# Side-chain swaps in a minibinder against a peptidylprolyl isomerase

Target, a eukaryotic peptidylprolyl isomerase: MSAFDTRELCRESENESYGVEQNFPVTVHATGLVRDTKTKFWSTKDPGQEPFTYTAGGGVIKGWDYGARGMRRGEIRGLRIPAGEGYGPRGFPSWGIPPDADLLFEIEVLDIKRNGLPI

Starting minibinder, 86 residues: EIKLRPNSSSSNELILERGGKTYRIKIEMIEELEMIYVTLHEGDKVISKAQLLRNKFPLDKDGKIIDPEKLRKEIFKRLEEFFKKQ

A model of the two together, with the target as the first chain:
């Protein structure tokens, strides 16, 4: 594992039954930066944005989905996302993400829905 | 007051009229990802960025949004919030 300091910690010790789990809705604050330049490319905390709700197991970039697993409500986690789990060799130039960019994400879990059906 | 209209010169853009100013809104999708990327432009400057989950906005066989009004309503909501904080 060359790029996920937090995922290495989570992989070794973090099997929480009450954390972020595939097929359940999760609401987060998230801030993404290009690692090499520390340039913010997106944040739920920017004006006009709102907390982001997704169903764990897909929909977001792989590094975010994998790195958020097991997070508990109220937890804040920093993720180093290798380019292959982010925007890859294409990048996303419109948002200032160059080819093969590693990313940093800060994710704060605001809520996890475990009382409803999986989505 | 915010008014949105299609950009006749670009099928994936909307024109935003507010306070006598005109802005462009670019809507992009990356096929490998389940996201719709929405970018607000003032001239050449990007002034706001949003990510929306693509699965809430299904596509037809040609890759077009089936319910574009649903997408416009979400974009409108976010623009209102953005400009309130200005």
């Amino acid at each position: 594992m060359s790029a996920f300091d937090t995922r290495e910690l989570c992989r070794e010790s973090e099997n929480e039954s009450y954390g972020v789990e595939q097929n359940f809705p999760v609401t987060v604050h998230a801030t993404g930066l290009v690692r090499d330049t520390k340039t913010k490319f997106w944040s739920t905390k920017d004006p006009g944005q709102e907390p982001f709700t997704y169903t764990a197991g897909g929909g977001v970039i792989k590094g975010w989905d994998y790195g958020a697993r097991g997070m508990r409500r109220g937890e804040i986690r920093g993720l180093r996302i290798p380019a292959g789990e982010g925007y890859g060799p294409r990048g996303f130039p419109s948002w200032g993400i160059p080819p093969d960019a590693d990313l940093l994400f800060e994710i704060e879990v605001l809520d996890i829905k475990r009382n409803g059906l999986p989505i | 007051e915010i008014k949105l209209r299609p950009n006749s010169s670009s099928s994936n853009e909307l024109i935003l009229e507010r306070g006598g100013k005109t802005y462009r809104i670019k809507i992009e999708m990356i096929e490998e990802l389940e996201m719709i990327y929405v970018t607000l432009h003032e001239g050449d400057k990007v002034i706001s960025k949003a990510q929306l989950l693509r699965n809430k906005f299904p596509l037809d066989k040609d890759g077009k949004i089936i319910d574009p009004e649903k997408l416009r309503k979400e974009i409108f909501k976010r623009l209102e919030e953005f400009f309130k904080k200005q």

The target's site combines an aromatic and aliphatic surface (Trp42, Phe52, Tyr54, Val60, Ile61, Tyr87, Phe92 and Trp95) with a more polar loop running from Pro47 to Glu50. The binder meets it with strands, a loop and a helix. All structures and outcomes here are computed predictions, with no measurement behind them. Each variant is built on and compared with the template, the best design up to that point.

## The helix and the target's polar loop

The binder swap p.Glu81Lys comes out ahead in the prediction. On the helix, Glu81 rests against target Gly48. Lysine keeps that contact, hydrogen-bonds to the backbone of target Gln49 and forms a salt bridge with target Glu50, while binder Lys77 loses its own bridge there. Replacing an acid near this acidic loop plausibly helps. The variant becomes the template.

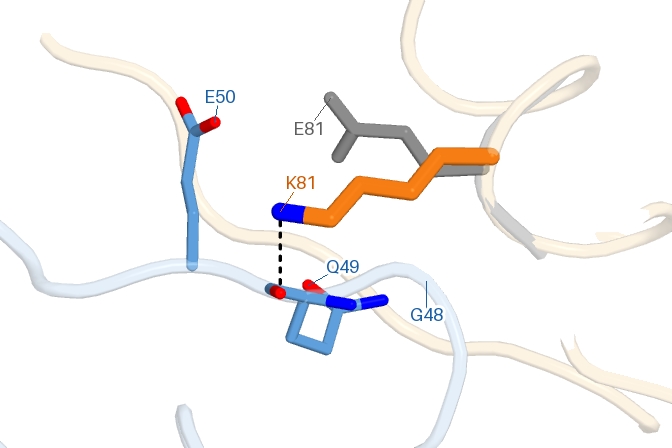
The swap p.Glu81Lys beside target Gly48, Gln49 and Glu50, with the old side chain gray, the new one orange and target residues blue. Throughout, dashed lines are the polar contacts of just the one model drawn; the discussion ignores those that don't recur across predictions.

With p.Lys81Asn, predicted affinity is about the same. Asparagine gives up the hydrogen bond and salt bridge and only grazes target Gly48 and Glu50. This suggests that the earlier gain owes more to removing glutamate than to lysine's new bonds. The template keeps Lys81.

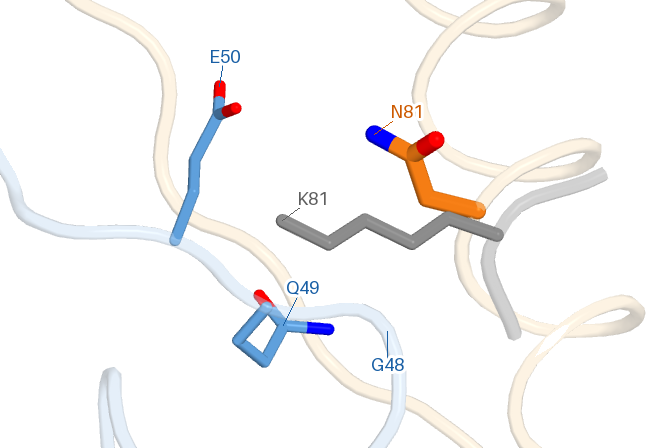
The swap p.Lys81Asn beside target Gly48, Gln49 and Glu50.

## Strand and helix contacts with the target's loops

Predicted affinity decreases sharply with p.Glu28Trp. On the binder's third strand, Glu28 lies against target Phe92 and hydrogen-bonds to target Ser94. The tryptophan variant has no reliable placement on the target, so a poor fit of the bulky ring is only a guess.

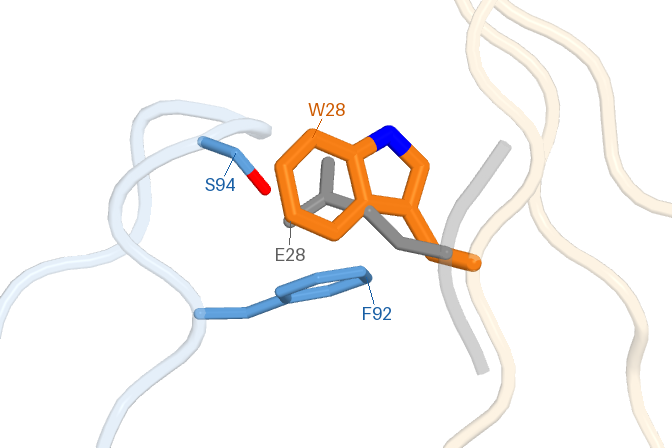
The swap p.Glu28Trp with target Phe92 and Ser94.

The helix swap p.Phe82Asn ranks far worse. In the starting design, Phe82 sits against target Pro47, a favorable kind of ring-to-ring contact. Small, polar asparagine probably cannot replace that packing, though the modelled complex is too uncertain to show it.

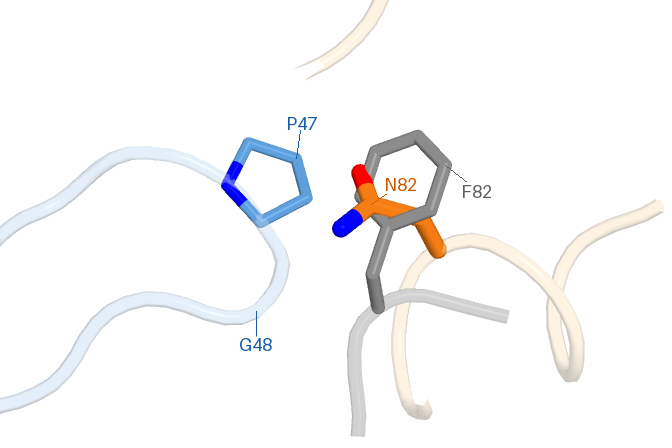
The p.Phe82Asn variant laid onto the template's pose, with target Pro47 and Gly48.

Also on the helix, p.Glu74His leaves the ranking essentially unchanged. Glu74 lies near the like charge of target Glu50, whereas histidine makes no steady target contact, and binder Lys85 gains a contact with target Gly48. This particular repulsion seems to cost little, and Glu74 stays.

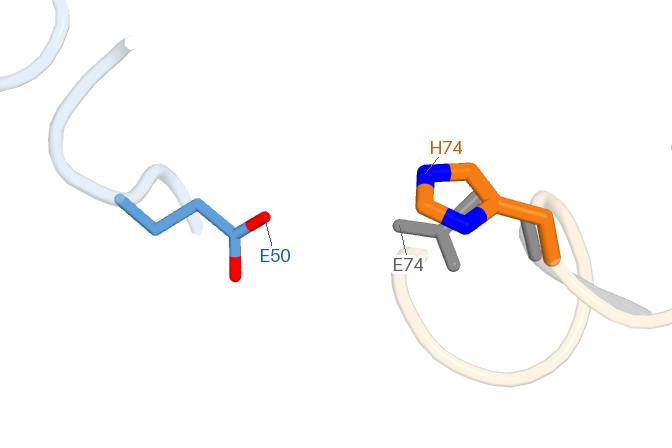
The swap p.Glu74His with target Glu50.

## The fifth strand and the end of the helix

Predicted affinity increases with p.Ser48Tyr. On the binder's fifth strand, Ser48 hydrogen-bonds to target Gln49, while tyrosine only brushes target Gly48 and Gln49. Binder Lys85 also takes over from Lys81 in packing against target Gly48. These contacts do not readily explain the gain. Tyr48 joins the template.

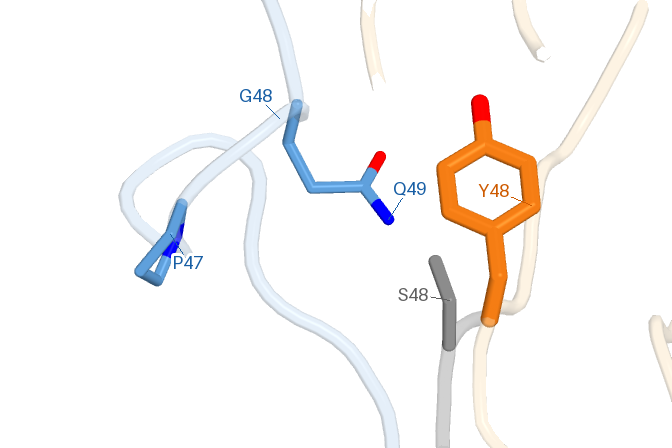
The swap p.Ser48Tyr beside target Pro47, Gly48 and Gln49.

One residue along, p.Lys49Asn comes out behind in the prediction. Binder Lys49 lies against target Trp95 and hydrogen-bonds to the backbone of target Phe41, while its own backbone bonds to target Gln49. With asparagine, the binder docks differently and the residue meets target Phe4. The shorter side chain may lack the reach to hold the original arrangement.

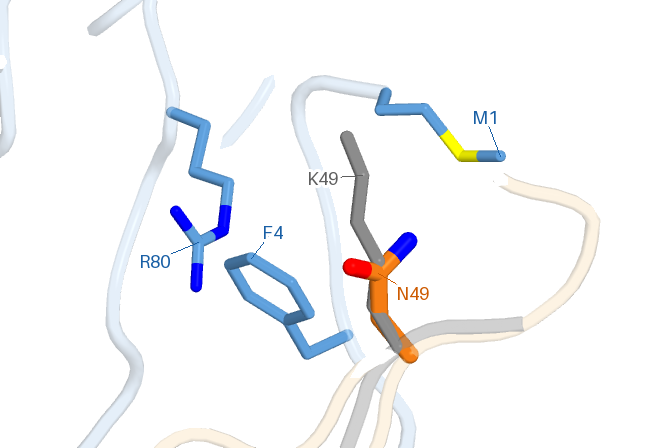
The swap p.Lys49Asn, with the old binder laid onto the new pose and target Met1, Phe4 and Arg80 drawn.

For p.Phe82Ser, predicted affinity is much lower. In this template Phe82 rests on target Gly48. Serine keeps that contact and adds a hydrogen bond to the same residue's backbone, and binder Glu74 is no longer close to target Glu50. These apparent gains seem unable to make up for the large hydrophobic ring, which may also support the binder's own fold.

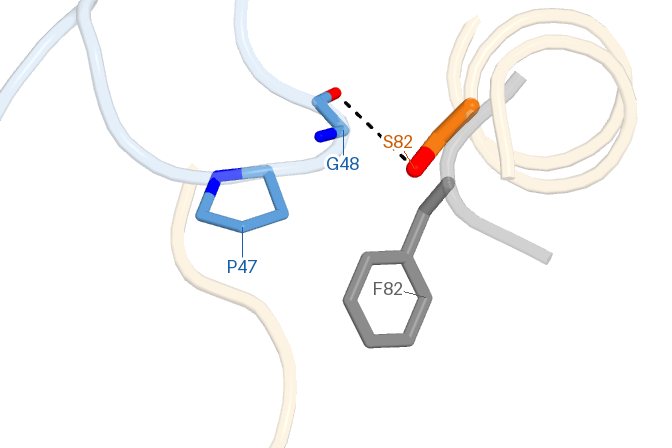
The swap p.Phe82Ser with target Pro47 and Gly48.

On the fifth strand, p.Ala50Leu ranks worse. Alanine skims target Trp42 and Trp95, and leucine touches target Gln49 and Trp95 just as lightly. Binder Tyr48 and Lys49 gain hydrogen bonds to the target backbone, but binder Thr39 trades its hydrogen bond to target Trp95 for packing, and binder Lys85 leaves target Gly48. The added bulk may unsettle its neighbors.

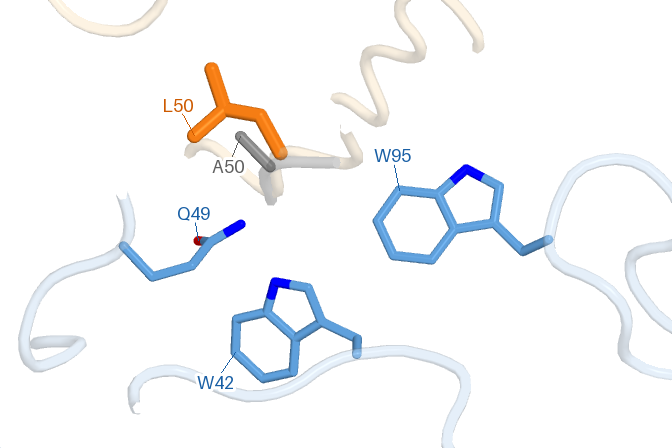
The swap p.Ala50Leu with target Trp42, Gln49 and Trp95.

The p.Lys49Ile variant falls far behind in the prediction. No dependable pose emerges. Isoleucine could offer hydrophobic surface to target Trp95, but it has no amine to reach the backbone of target Phe41, so lysine's length and polar tip may both matter.

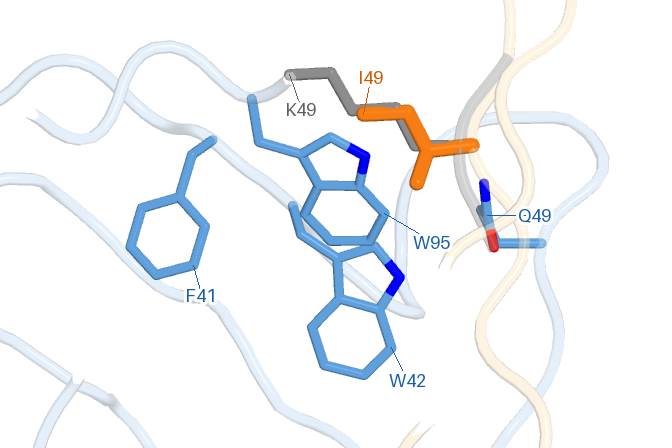
The p.Lys49Ile variant laid onto the template's pose, with target Phe41, Trp42, Gln49 and Trp95.

With p.Phe82Asp, predicted affinity decreases steeply. The ring that rests on target Gly48 is gone, and the binder's position is uncertain. An acid near target Glu50 may be unwelcome, but neutral asparagine and serine also fare badly, making loss of the ring the likelier common cause.

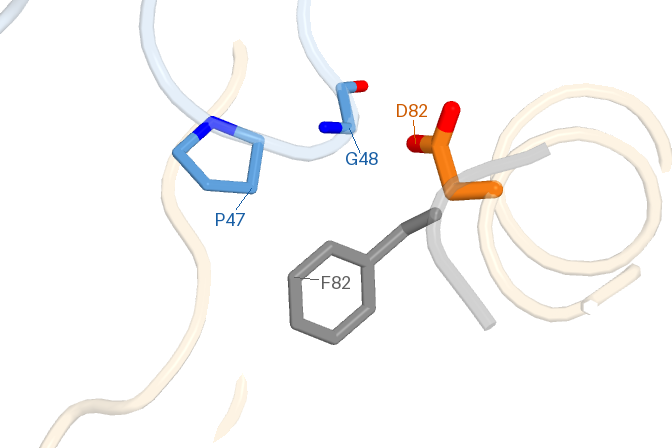
The swap p.Phe82Asp with target Pro47 and Gly48.

## The aromatic surface and its rim

Back on the third strand, p.Glu28Tyr ranks much worse. Tyrosine keeps both the contact with target Phe92 and the hydrogen bond to target Ser94, and also packs against that serine. Elsewhere, binder Thr39 exchanges its hydrogen bond to target Trp95 for packing and binder Leu53 leaves target Phe52, although binder Lys49 gains a bond to the Trp95 backbone. Fitting the ring may shift the neighboring strands.

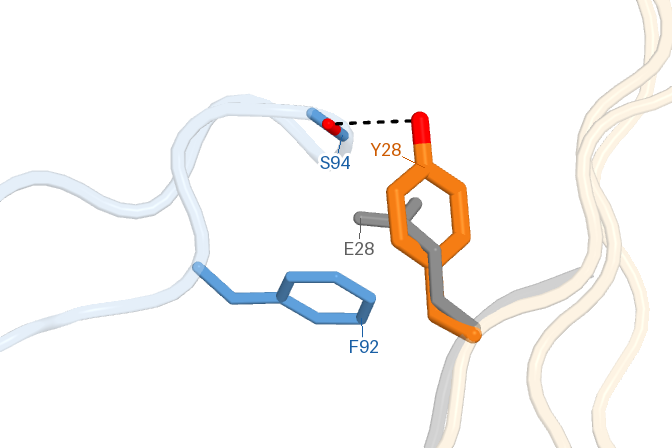
The swap p.Glu28Tyr with target Phe92 and Ser94.

Together, p.Leu33Val and p.Lys85Ser give a higher predicted affinity. In the binder's loop, valine retains leucine's contacts with target Ile61 and Tyr87. On the helix, Lys85 rests against target Gly48, whereas serine hydrogen-bonds to that residue's backbone and packs against target Pro47. A short hydroxyl side chain suits an exposed backbone, but neither swap is tested alone, so the gain belongs to the pair. Both enter the template.

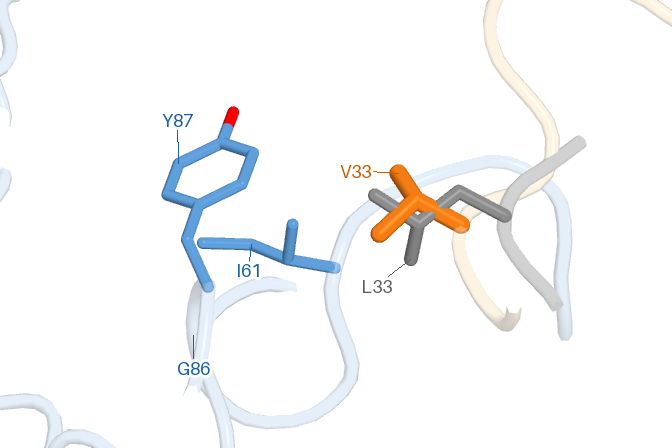
The swap p.Leu33Val with target Ile61, Gly86 and Tyr87.

The fourth-strand swap p.Tyr37Met ranks about level with the template. Methionine keeps tyrosine's packing against target Phe92 and Trp95 but loses its contact and hydrogen bond with target Tyr87. Nearby contacts rearrange: binder Glu32 meets target Tyr87, and binder Val33 moves from that ring to target Val60. The hydrogen bond appears dispensable when hydrophobic packing remains. Tyr37 is retained.

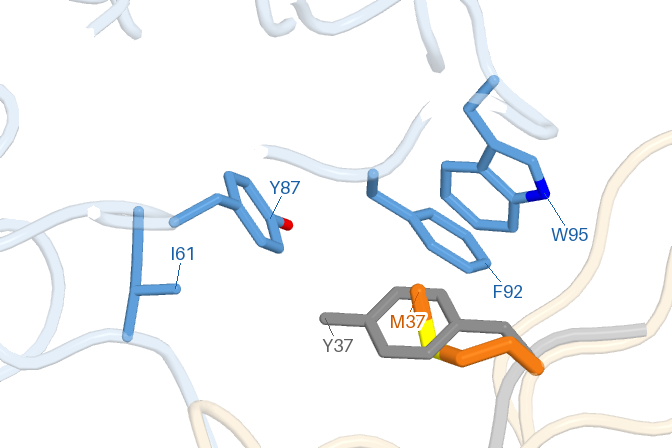
The swap p.Tyr37Met among target Ile61, Tyr87, Phe92 and Trp95.

Repeated on the current template, p.Glu28Trp comes out far behind in the prediction. This time the ring is placed against target Phe92 and Ser94, without glutamate's hydrogen bond to the serine. As with tyrosine here, binder Thr39 loses its hydrogen bond to target Trp95, which suggests that large rings at binder position 28 disturb the wider fit.

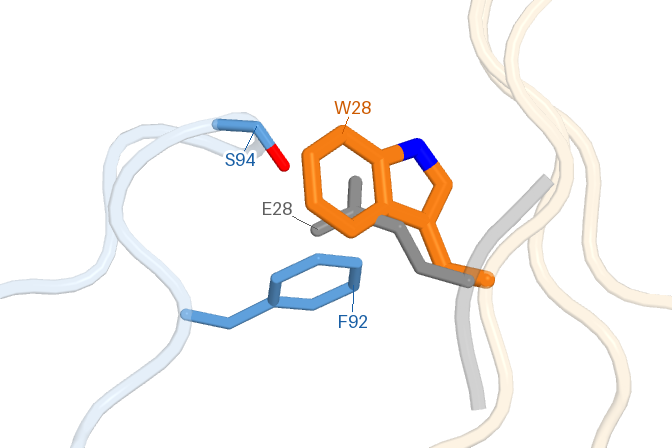
The swap p.Glu28Trp with target Phe92 and Ser94.

Combining p.Gln51Asn with p.Ser85Asn lowers predicted affinity greatly. On the fifth strand, Asn51 keeps glutamine's contacts with target Trp42 and Trp95 and adds target Phe52. Asn85 loses serine's hydrogen bond and scarcely reaches target Pro47 and Gly48. Binder Lys81 also loses its bond to target Gln49, and binder Val33 its contact with target Tyr87. Either swap, or both, could be responsible.

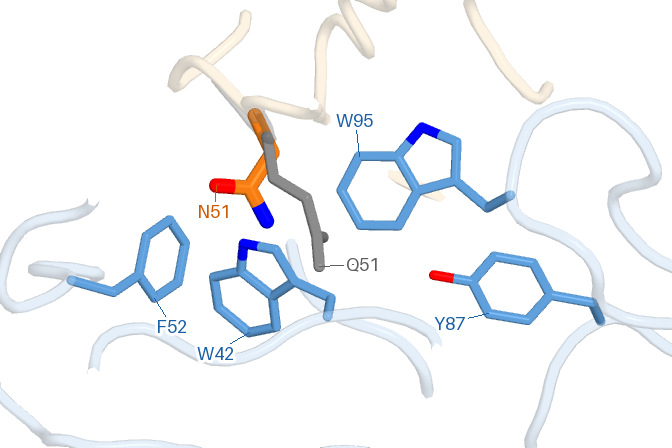
The swap p.Gln51Asn among target Trp42, Phe52, Tyr87 and Trp95.

In a binder loop, p.Asn55Leu ranks far worse. Neither residue makes a lasting target contact. Binder Val33 leaves target Tyr87 while binder Met35 and Lys49 gain contacts, which hardly explains so large a drop. Asparagine may help to shape the loop.

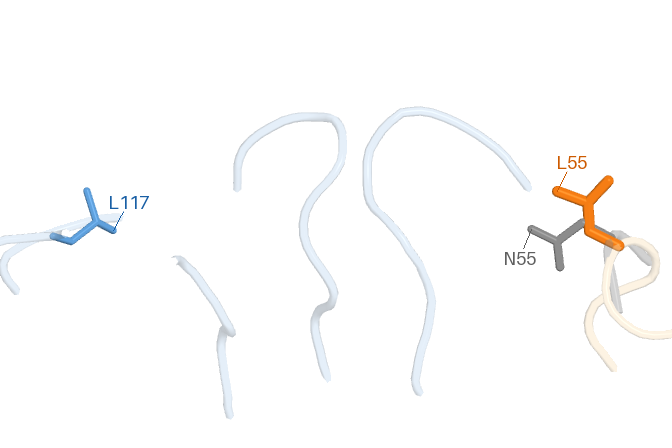
The swap p.Asn55Leu with target Leu117.

Predicted affinity is far lower with p.Lys49Phe. The variant cannot be placed with confidence. A phenyl ring might pair with target Trp95, but like isoleucine it cannot supply lysine's hydrogen bond to the backbone of target Phe41, a plausible reason for the loss.

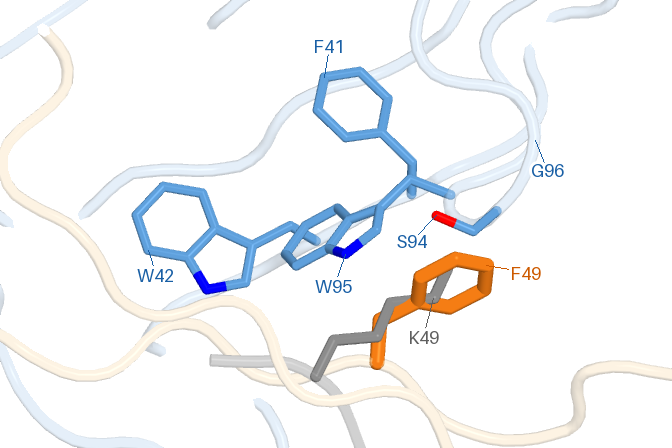
The swap p.Lys49Phe with target Phe41, Trp42, Ser94, Trp95 and Gly96.

The pair p.Val33Leu and p.Tyr37Ile ranks much worse. In the template, Val33 touches target Ile61 and Tyr87, and Tyr37 sits among target Tyr87, Phe92 and Trp95; the variant has no trustworthy pose. Earlier templates accommodate Leu33, so suspicion falls on the short, branched Ile37, though its effect is not isolated.

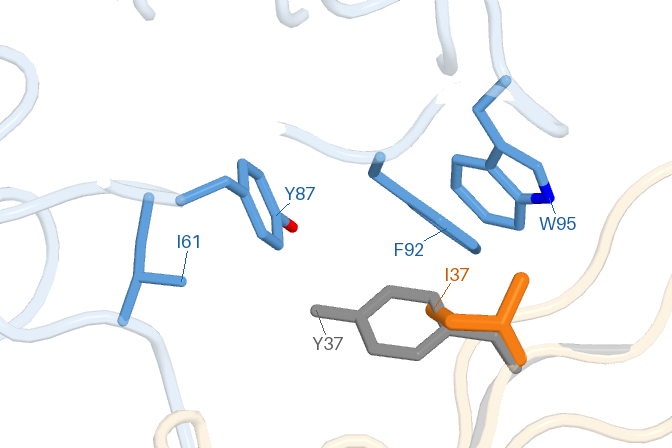
The swap p.Tyr37Ile laid onto the template's pose, with target Ile61, Tyr87, Phe92 and Trp95.

## The whole interface

The best design carries p.Leu33Val, p.Ser48Tyr, p.Glu81Lys and p.Lys85Ser. It ranks far better than the start, and its interface is confidently predicted.

Its sequence: EIKLRPNSSSSNELILERGGKTYRIKIEMIEEVEMIYVTLHEGDKVIYKAQLLRNKFPLDKDGKIIDPEKLRKEIFKRLEKFFKSQ

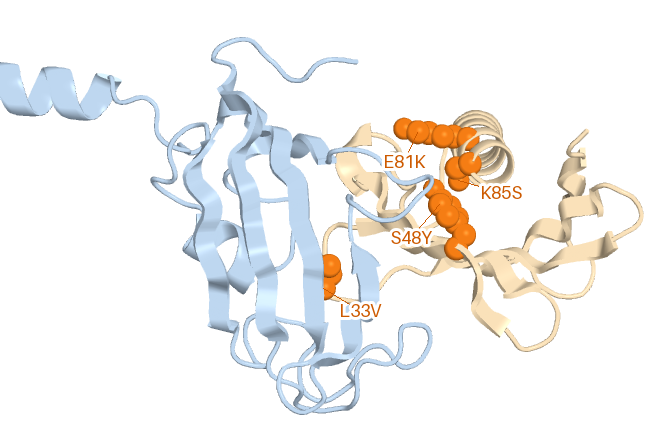
The final complex, with the target pale blue, the binder pale orange and side chains that differ from the start as orange spheres.

The predictions favor a binder that covers the target's hydrophobic surface with Ile30, Val33, Met35, Tyr37, Gln51 and Leu53, with methionine an acceptable alternative at 37. Around that patch, they favor binder Lys49 reaching past target Trp95 to the Phe41 backbone, binder Glu28 bonding to target Ser94, and binder Thr39 bonding to target Trp95.

Facing the target's Pro47 to Glu50 loop, the preferred binder has phenylalanine at 82, tyrosine at 48, lysine or asparagine rather than glutamate at 81, and Ser85 in combination with Val33. The predictions argue against large rings at binder position 28, small polar residues at 82, replacing Lys49, and leucine at 50 or 55. They also disfavor the pairs Asn51 with Asn85 and Leu33 with Ile37.